A glycine in a short loop between two helices sits at the heart of this site, where the lack of a side chain leaves the backbone open to a binder. The target is an HTH araC/xylS-type domain-containing protein from Pectobacterium, possibly just one domain of it, and the binder is an antibody Fv. Structures and binding effects are computed, with a model scoring each interface, and nothing is measured.

Target sequence: MVATLRRRLSAEQTRFDVLLLETRMQHAMMLVQTTSWSMQRLAEACGYKSSARFSEQFKNRFGCSPTKIR

Starting antibody: VH: EVQLVESGGGLVQPGGSLRLSCAASGFTSSSYNMHWVRQAPGQGLEWVAYINLYLNVKSYADSVKGRFTISADTSKNTAYLQMNSLRAEDTAVYYCARQDFGILNPHGNWKLDYWGQGTLVTVSS VL: DIQMTQSPSSLSASVGDRVTITCRASQSIGSYLAWYQQKPGKAPKLLIYSASYLQSGVPSRFSGSRSGTDFTLTISSLQPEDFATYYCQQSSADTDYITFGQGTKVEIK

The predicted pose of the binder on its target:
Amino acid sequence: MVATLRRRLSAEQTRFDVLLLETRMQHAMMLVQTTSWSMQRLAEACGYKSSARFSEQFKNRFGCSPTKIR
Amino acid sequence: EVQLVESGGGLVQPGGSLRLSCAASGFTSSSYNMHWVRQAPGQGLEWVAYINLYLNVKSYADSVKGRFTISADTSKNTAYLQMNSLRAEDTAVYYCARQDFGILNPHGNWKLDYWGQGTLVTVSS
Amino acid sequence: DIQMTQSPSSLSASVGDRVTITCRASQSIGSYLAWYQQKPGKAPKLLIYSASYLQSGVPSRFSGSRSGTDFTLTISSLQPEDFATYYCQQSSADTDYITFGQGTKVEIK
């Protein structure tokens, strides 16, 4: 019973993390399409410390780099 | 069950044109890029181009820029490669390949998950 | 452009041998490296992605690792069906293109 509960709680956290990342990436797409902000400014606005990490996540979510959208 | 089938290869003279097709079937995912990768006889793999079907974003290798155009028809699940101004060095087997992407695969780098069997293009006088 | 230098270009090995193939990237690519196997007349087959993740259906004798810009494919105990050409492939986060290494042919000794 405890192991089953722990497995269910871990699954809930994973779903929450995915939802948060999706929300963050949809925000990123909106900003890429509506601003001329630098990659670093976009990264900071979306909660990333570096533009490299931001570009990686964007590219993994949308299948192209942010600069190709513009 | 899932399948990519290339067609449109053949023999063509230098300066000529060909259009390759890549028909996809059996796939259930909708978030993907389509790539063309070629392999000259006895040589290694060379990436040619990709298209992001939903954003209509395209990228090309320098060796083909200005001569080749990638496109897609999502209603037919088909990608195309229009090859113009063909040269002898374009002789190769052309593969199409599918790259799935998405947030639910956090380790899903740009990897070519699915490949067709290839279509041969020969550019010769 | 990012260049991938693959070594060796070819090697001869016996069934049961441990085989190691390396790729070096000309600049940092993180873990964005895949390994493919190709047999004559066939399309390449994905083996490893993200430097070290085994693709579904690939035997566990295949493994990948990274040290900085050096990447290694290892076959722990070579089998008859493993005689093929192997390619590495990068997809840097900063670019929208792919680069392949030149390939490594693994031949029977």

Numbering runs sequentially along each chain. Each mutant is compared with the parent, the best design so far.

## Mutant 1: beside the target loop

Heavy-chain Tyr50→Gln with light-chain Asp96→Asn is expected to hurt. In the parent, Tyr50 grazes target Gly63 and Cys64, while Asp96 hydrogen-bonds to target Ser65 and lies against Lys68. Removing a negative charge beside that lysine may be costly, but the mutant has no reliable pose to check.

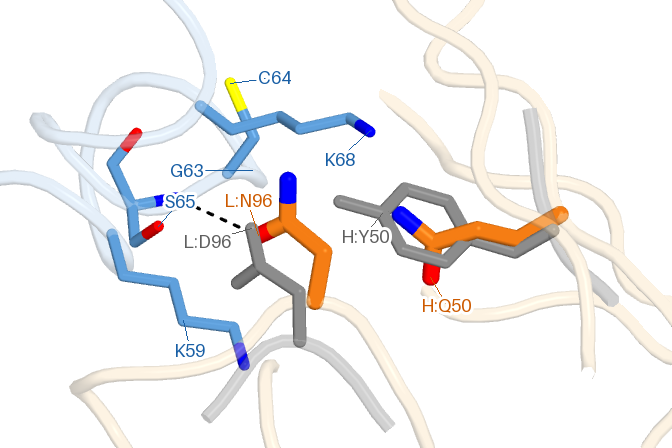
Light-chain Asp96→Asn and heavy-chain Tyr50→Gln near target Cys64, Ser65 and Lys68, with old side chains gray, new ones orange and target residues blue. Dashes in these pictures mark polar contacts in a single prediction; a bond that most other predictions lack is treated as absent in the text.

## Mutant 2: two tyrosines

Heavy-chain Tyr54→Leu with light-chain Tyr32→Trp gives a predicted gain. Tyr54 has no stable contact, whereas leucine brushes target Phe62. Trp32 gives up the tyrosine's hydrogen bond to target Glu56 but rests on both Glu56 and Lys59, whose carbon stems plausibly suit a broad ring. Heavy-chain Asn52 also gains a bond to the target Gly63 backbone. Both edits carry forward.

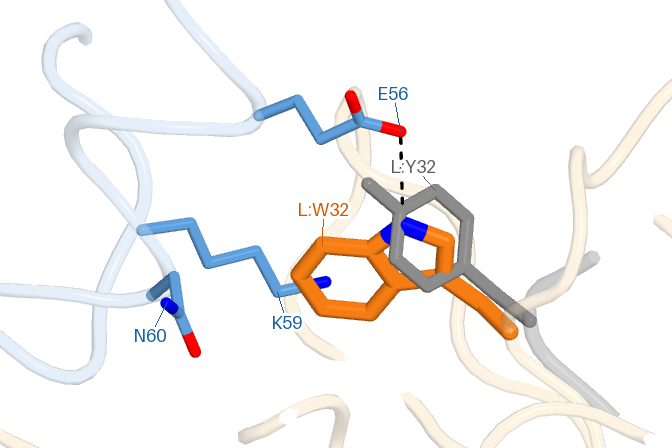
Light-chain Tyr32→Trp beside target Glu56, Lys59 and Asn60.

## Mutant 3: three larger side chains

Heavy-chain Asn33→Leu and Pro106→His with light-chain Ser91→Tyr score far below the parent. The model cannot place this mutant with confidence. Leucine cannot reproduce Asn33's side-chain hydrogen bond to the target Gly63 backbone. Pro106 and Ser91 only skim target Asn60 and Lys59, respectively, and their bulkier replacements may not fit.

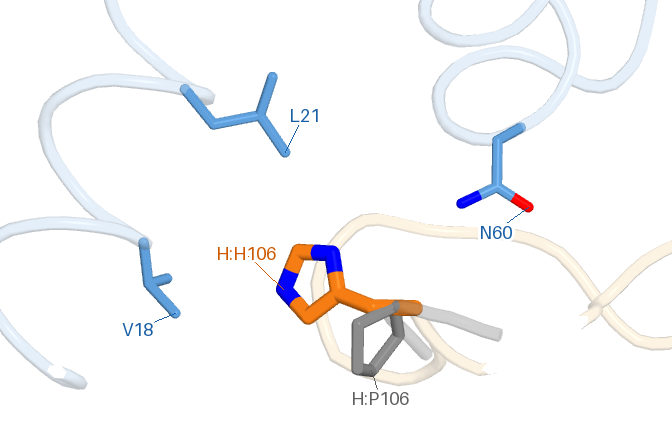
Heavy-chain Pro106→His near target Val18, Leu21 and Asn60.

## Mutant 4: two conservative swaps

Heavy-chain Ile103→Leu with light-chain Asp94→Glu ranks about level with the parent. Leu103 adds target Leu21 to the isoleucine's contacts with Glu22 and Arg61. Asp94 just reaches target Ser55, while the longer glutamate hydrogen-bonds to Ser51. The extra contacts bring no evident reward, and the parent stays.

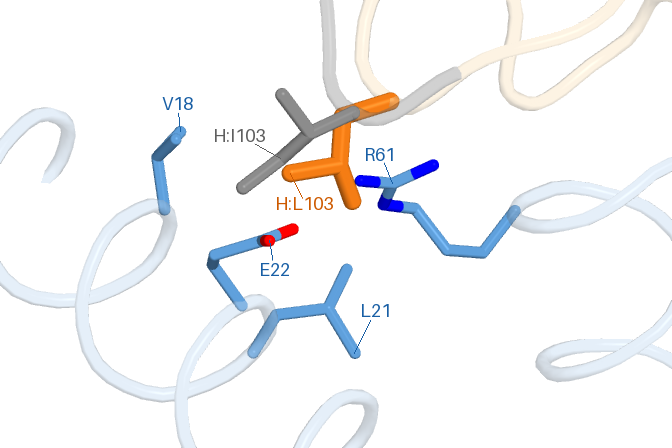
Heavy-chain Ile103→Leu among target Val18, Leu21, Glu22 and Arg61.

## Mutant 5: changes in size

A large predicted loss follows heavy-chain Leu55→Gly and Phe101→Trp with light-chain Asp96→Glu. No dependable pose emerges. Glycine removes the side chain that meets target Met29 and Ile69, and tryptophan may crowd the place Phe101 occupies against target Phe62 and Gly63. Glutamate lengthens the partner of target Ser65.

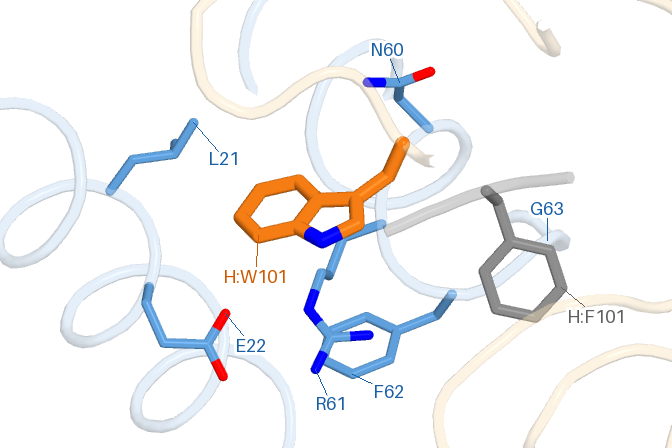
Heavy-chain Phe101→Trp beside target Arg61, Phe62 and Gly63.

## Mutant 6: aliphatic replacements

Heavy-chain Val57→Leu and Ile103→Leu with light-chain Thr95→Val score above the parent. Leu57 keeps target Lys68 but leaves Cys64, and Leu103 again reaches Leu21. Val95 preserves the bond to target Lys59, which uses the antibody's backbone and needs no hydroxyl.

Elsewhere, heavy-chain Asn52 loses its bond to target Gly63, and heavy-chain Leu55 loses target Ile69. The contacts do not clearly explain the gain, and Ile103→Leu has already appeared in a neutral pair. All three edits carry forward.

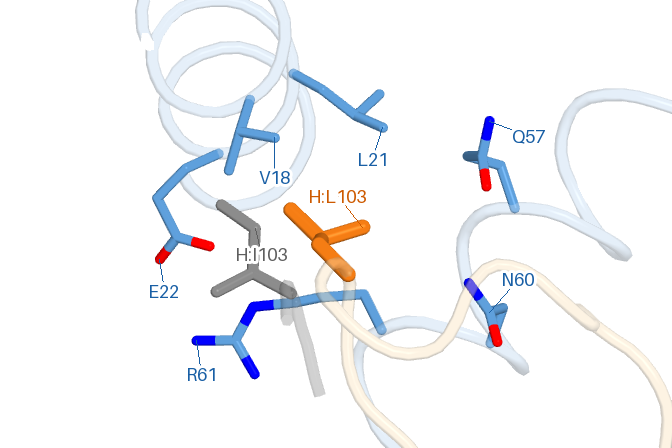
Heavy-chain Ile103→Leu with target Leu21, Glu22 and Arg61 nearby.

## Mutant 7: branched side chains

Heavy-chain Asn52→Leu and Leu55→Ile with light-chain Ala93→Leu rank much worse. The pose is uncertain, so the clues come from the parent. Asn52 hydrogen-bonds to the target Phe62 backbone, which a leucine side chain cannot do, and Ala93 sits against target Ser55 and Glu56, perhaps with little room to grow. Leu55 makes only glancing contacts around target Met29.

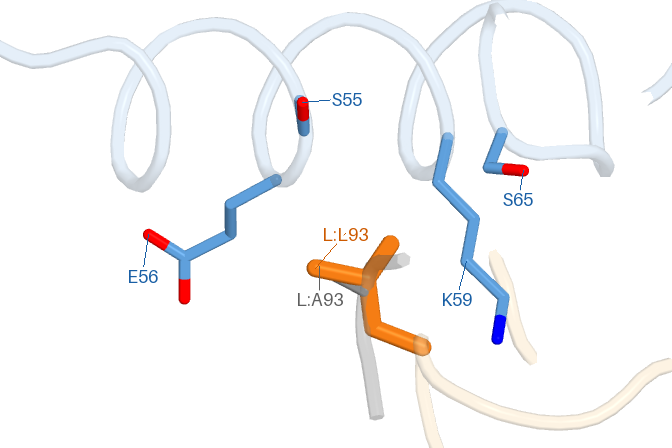
Light-chain Ala93→Leu next to target Ser55, Glu56 and Lys59.

## Mutant 8: two rings and a serine

Heavy-chain Leu57→Phe and Gly102→Ser with light-chain Asp94→Tyr are inferior by the score. Yet Phe57 adds target Ile69 to Lys68, and Ser102 retains the backbone bond to target Asn60. Unlike the loosely engaged aspartate, Tyr94 lies along target Ser51, Ala52 and Ser55, hydrogen-bonding to the first two. The contacts leave this loss unexplained: a fuller interface need not rank higher.

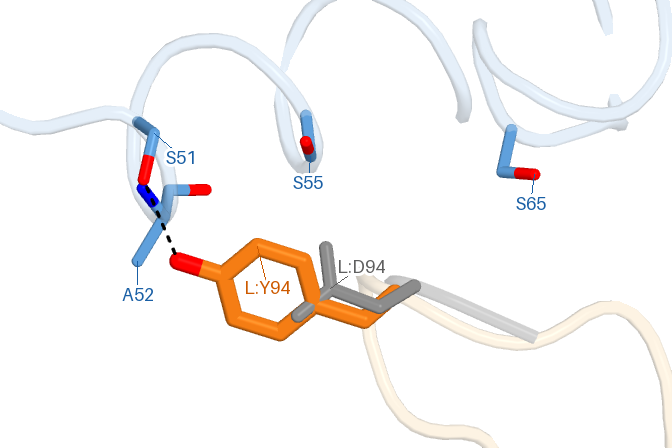
Light-chain Asp94→Tyr alongside target Ser51, Ala52 and Ser55.

## Mutant 9: two asparagines and a leucine

Heavy-chain Asn33→Tyr, Asn52→Leu and Leu57→Tyr are expected to hurt badly. The model finds no convincing arrangement. These edits replace the amides that bind the backbone of target Gly63 and Phe62, and enlarge the residue against target Lys68. Losing those short polar links is a plausible cause.

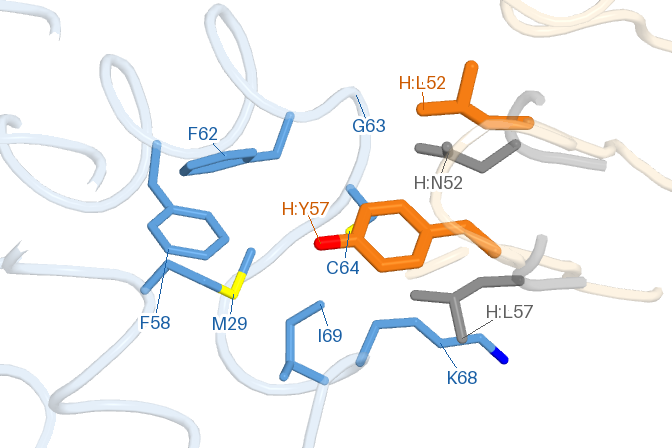
Heavy-chain Leu57→Tyr and Asn52→Leu, laid onto the parent's pose, near target Phe62, Gly63 and Lys68.

## Mutant 10: neighbours in CDR-L3

Light-chain Asp94→Lys and Val95→Ile produce a predicted loss. Ile95 keeps the backbone bond to target Lys59, and position 94 stays peripheral, shifting from target Ser55 and Ser65 to Ser65 and Thr67. Heavy-chain Asn52 even regains its bond to target Gly63. A positive charge may be unwelcome near the target's lysines, though the contacts show no clear cause.

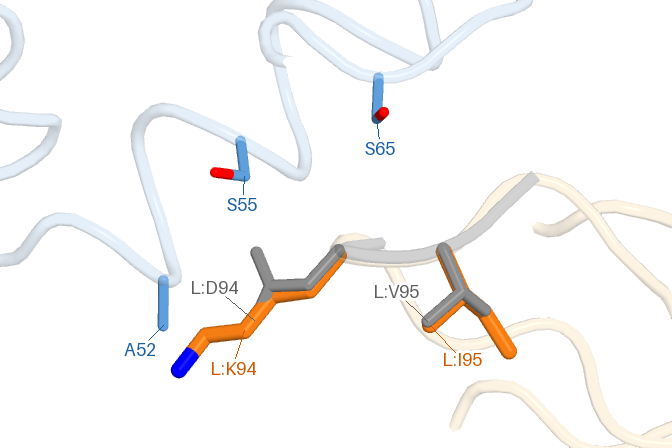
Light-chain Val95→Ile and Asp94→Lys near target Ala52, Ser55 and Ser65.

## Mutant 11: three loops at once

Heavy-chain Leu54→Val and Gly108→Ser with light-chain Asp96→Phe score well below the parent, by a large margin. There is no trustworthy pose. Phenylalanine lacks the carboxylate that binds target Ser65, valine shortens the side chain touching target Phe62, and serine adds bulk near target Asn60. Any of these could contribute.

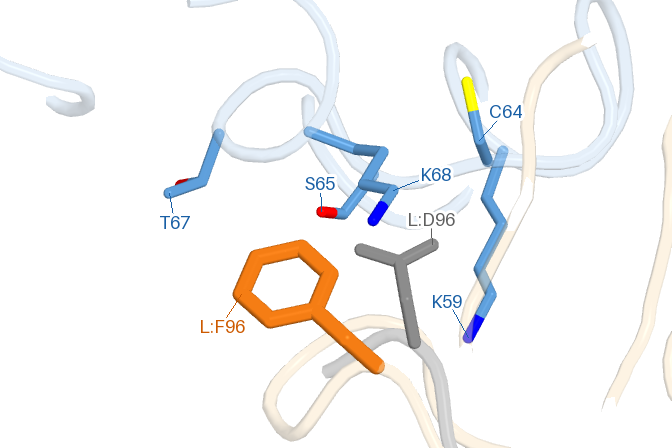
Light-chain Asp96→Phe, overlaid on the parent's pose, beside target Cys64, Ser65 and Lys68.

## Mutant 12: position 33 heavy, position 32 light

Heavy-chain Asn33→Thr with light-chain Trp32→Asp ranks far worse. Its placement is unresolved. Threonine may be too short to bond to the target Gly63 backbone. Aspartate removes the ring covering target Glu56 and Lys59, and could repel the glutamate.

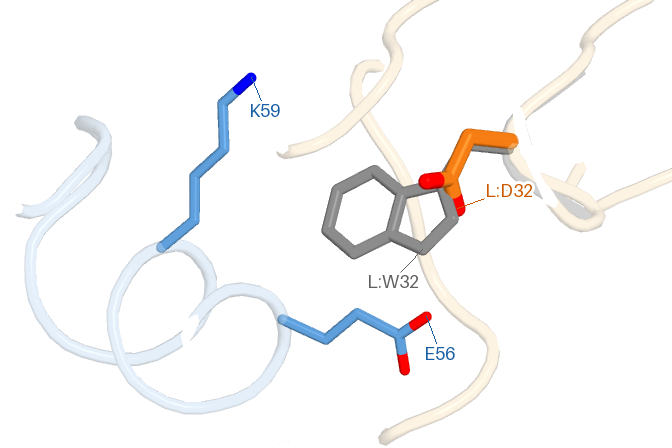
Light-chain Trp32→Asp, superimposed on the parent's pose, by target Glu56 and Lys59.

## Mutant 13: one larger, two smaller

Heavy-chain Tyr50→Trp and Asn109→Ser with light-chain Ser92→Ala are superior by the score. Where tyrosine grazes the target loop, Trp50 settles against Cys64 and Lys68. Asn109 has no lasting contact, but Ser109 nestles against target Lys59 and hydrogen-bonds to its backbone. Ala92 keeps its own backbone bond to that lysine. Either new interaction could explain the gain, and all three edits carry forward.

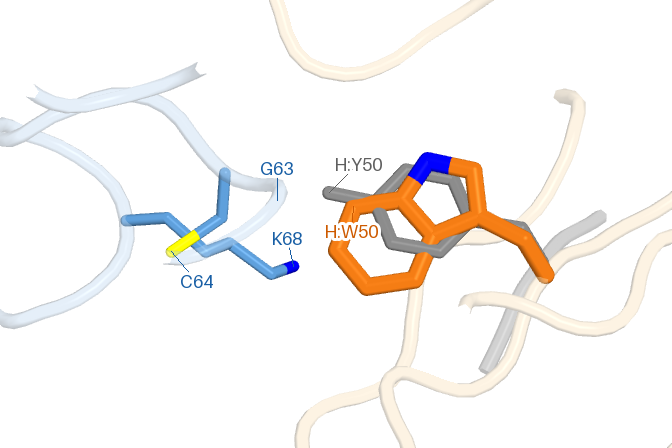
Heavy-chain Tyr50→Trp next to target Gly63, Cys64 and Lys68.

## Mutant 14: moving an aromatic ring

Heavy-chain Leu55→Trp, Phe101→Leu and Ser109→Thr bring a steep predicted loss. Trp55 extends from target Met29 to Phe62 and Ile69, but Leu101 keeps only target Gly63, losing Arg61 and Phe62. Thr109 loses its hold on target Lys59. The bond from heavy-chain Gly102 to target Asn60 also disappears, as does heavy-chain Trp50's contact with target Lys68. Added packing at the edge apparently cannot repay these central losses.

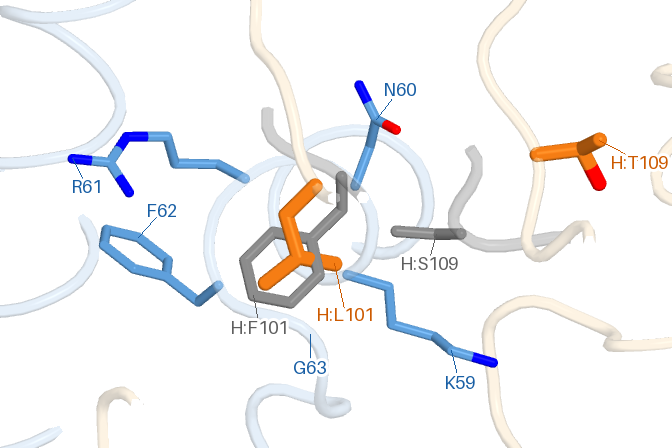
Heavy-chain Phe101→Leu and Ser109→Thr along target Lys59, Asn60, Arg61, Phe62 and Gly63.

## Mutant 15: polar side-chain length

Heavy-chain Asn33→Ser with light-chain Asp96→Glu scores below the parent. Serine merely brushes target Gly63, without the asparagine's hydrogen bond. Glu96 keeps the bonds to target Ser65, while target Lys68 trades heavy-chain Trp50 for Leu57. The missing Gly63 bond is a likely cause, consistent with losses in every mutant replacing Asn33, although none changes it alone.

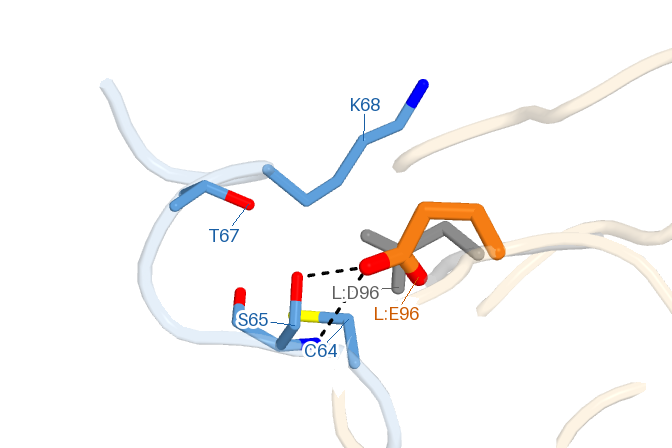
Light-chain Asp96→Glu beside target Cys64, Ser65, Thr67 and Lys68.

## What this target wants

The best design is mutant 13, which ranks far above the start and has a moderately confident predicted interface. It carries heavy-chain Tyr50→Trp, Tyr54→Leu, Val57→Leu, Ile103→Leu and Asn109→Ser, plus light-chain Tyr32→Trp, Ser92→Ala and Thr95→Val.

Final antibody: VH: EVQLVESGGGLVQPGGSLRLSCAASGFTSSSYNMHWVRQAPGQGLEWVAWINLLLNLKSYADSVKGRFTISADTSKNTAYLQMNSLRAEDTAVYYCARQDFGLLNPHGSWKLDYWGQGTLVTVSS VL: DIQMTQSPSSLSASVGDRVTITCRASQSIGSWLAWYQQKPGKAPKLLIYSASYLQSGVPSRFSGSRSGTDFTLTISSLQPEDFATYYCQQSAADVDYITFGQGTKVEIK

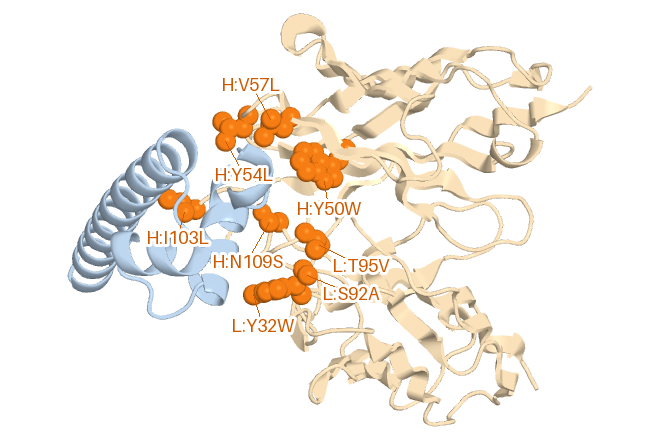
The whole final complex, with the target pale blue, the antibody pale orange and side chains that differ from the start as orange spheres.

The predictions favor compact polar partners for the target's exposed backbone: heavy-chain Asn33 for Gly63, Asn52 for Phe62 and Ser109 for Lys59, with light-chain Asp96 at Ser65. The antibody's own backbone binds target Asn60 through heavy-chain Gly102, and target Lys59 through light-chain Ala92 and Val95.

Around these bonds, they favor aromatic packing: heavy-chain Phe101 on target Arg61 through Gly63, heavy-chain Trp50 on Cys64 and Lys68, and light-chain Trp32 on Glu56. Heavy-chain leucines suit the nonpolar patches, with 103 and 104 around target Val18 and Leu21, 54 on Phe62 and 55 on Met29.

The predictions discourage replacing heavy-chain Asn33, Asn52 or Phe101, altering light-chain Asp96, or adding peripheral bulk at the expense of central contacts. Because every mutant combines edits, these preferences remain inferences about individual positions.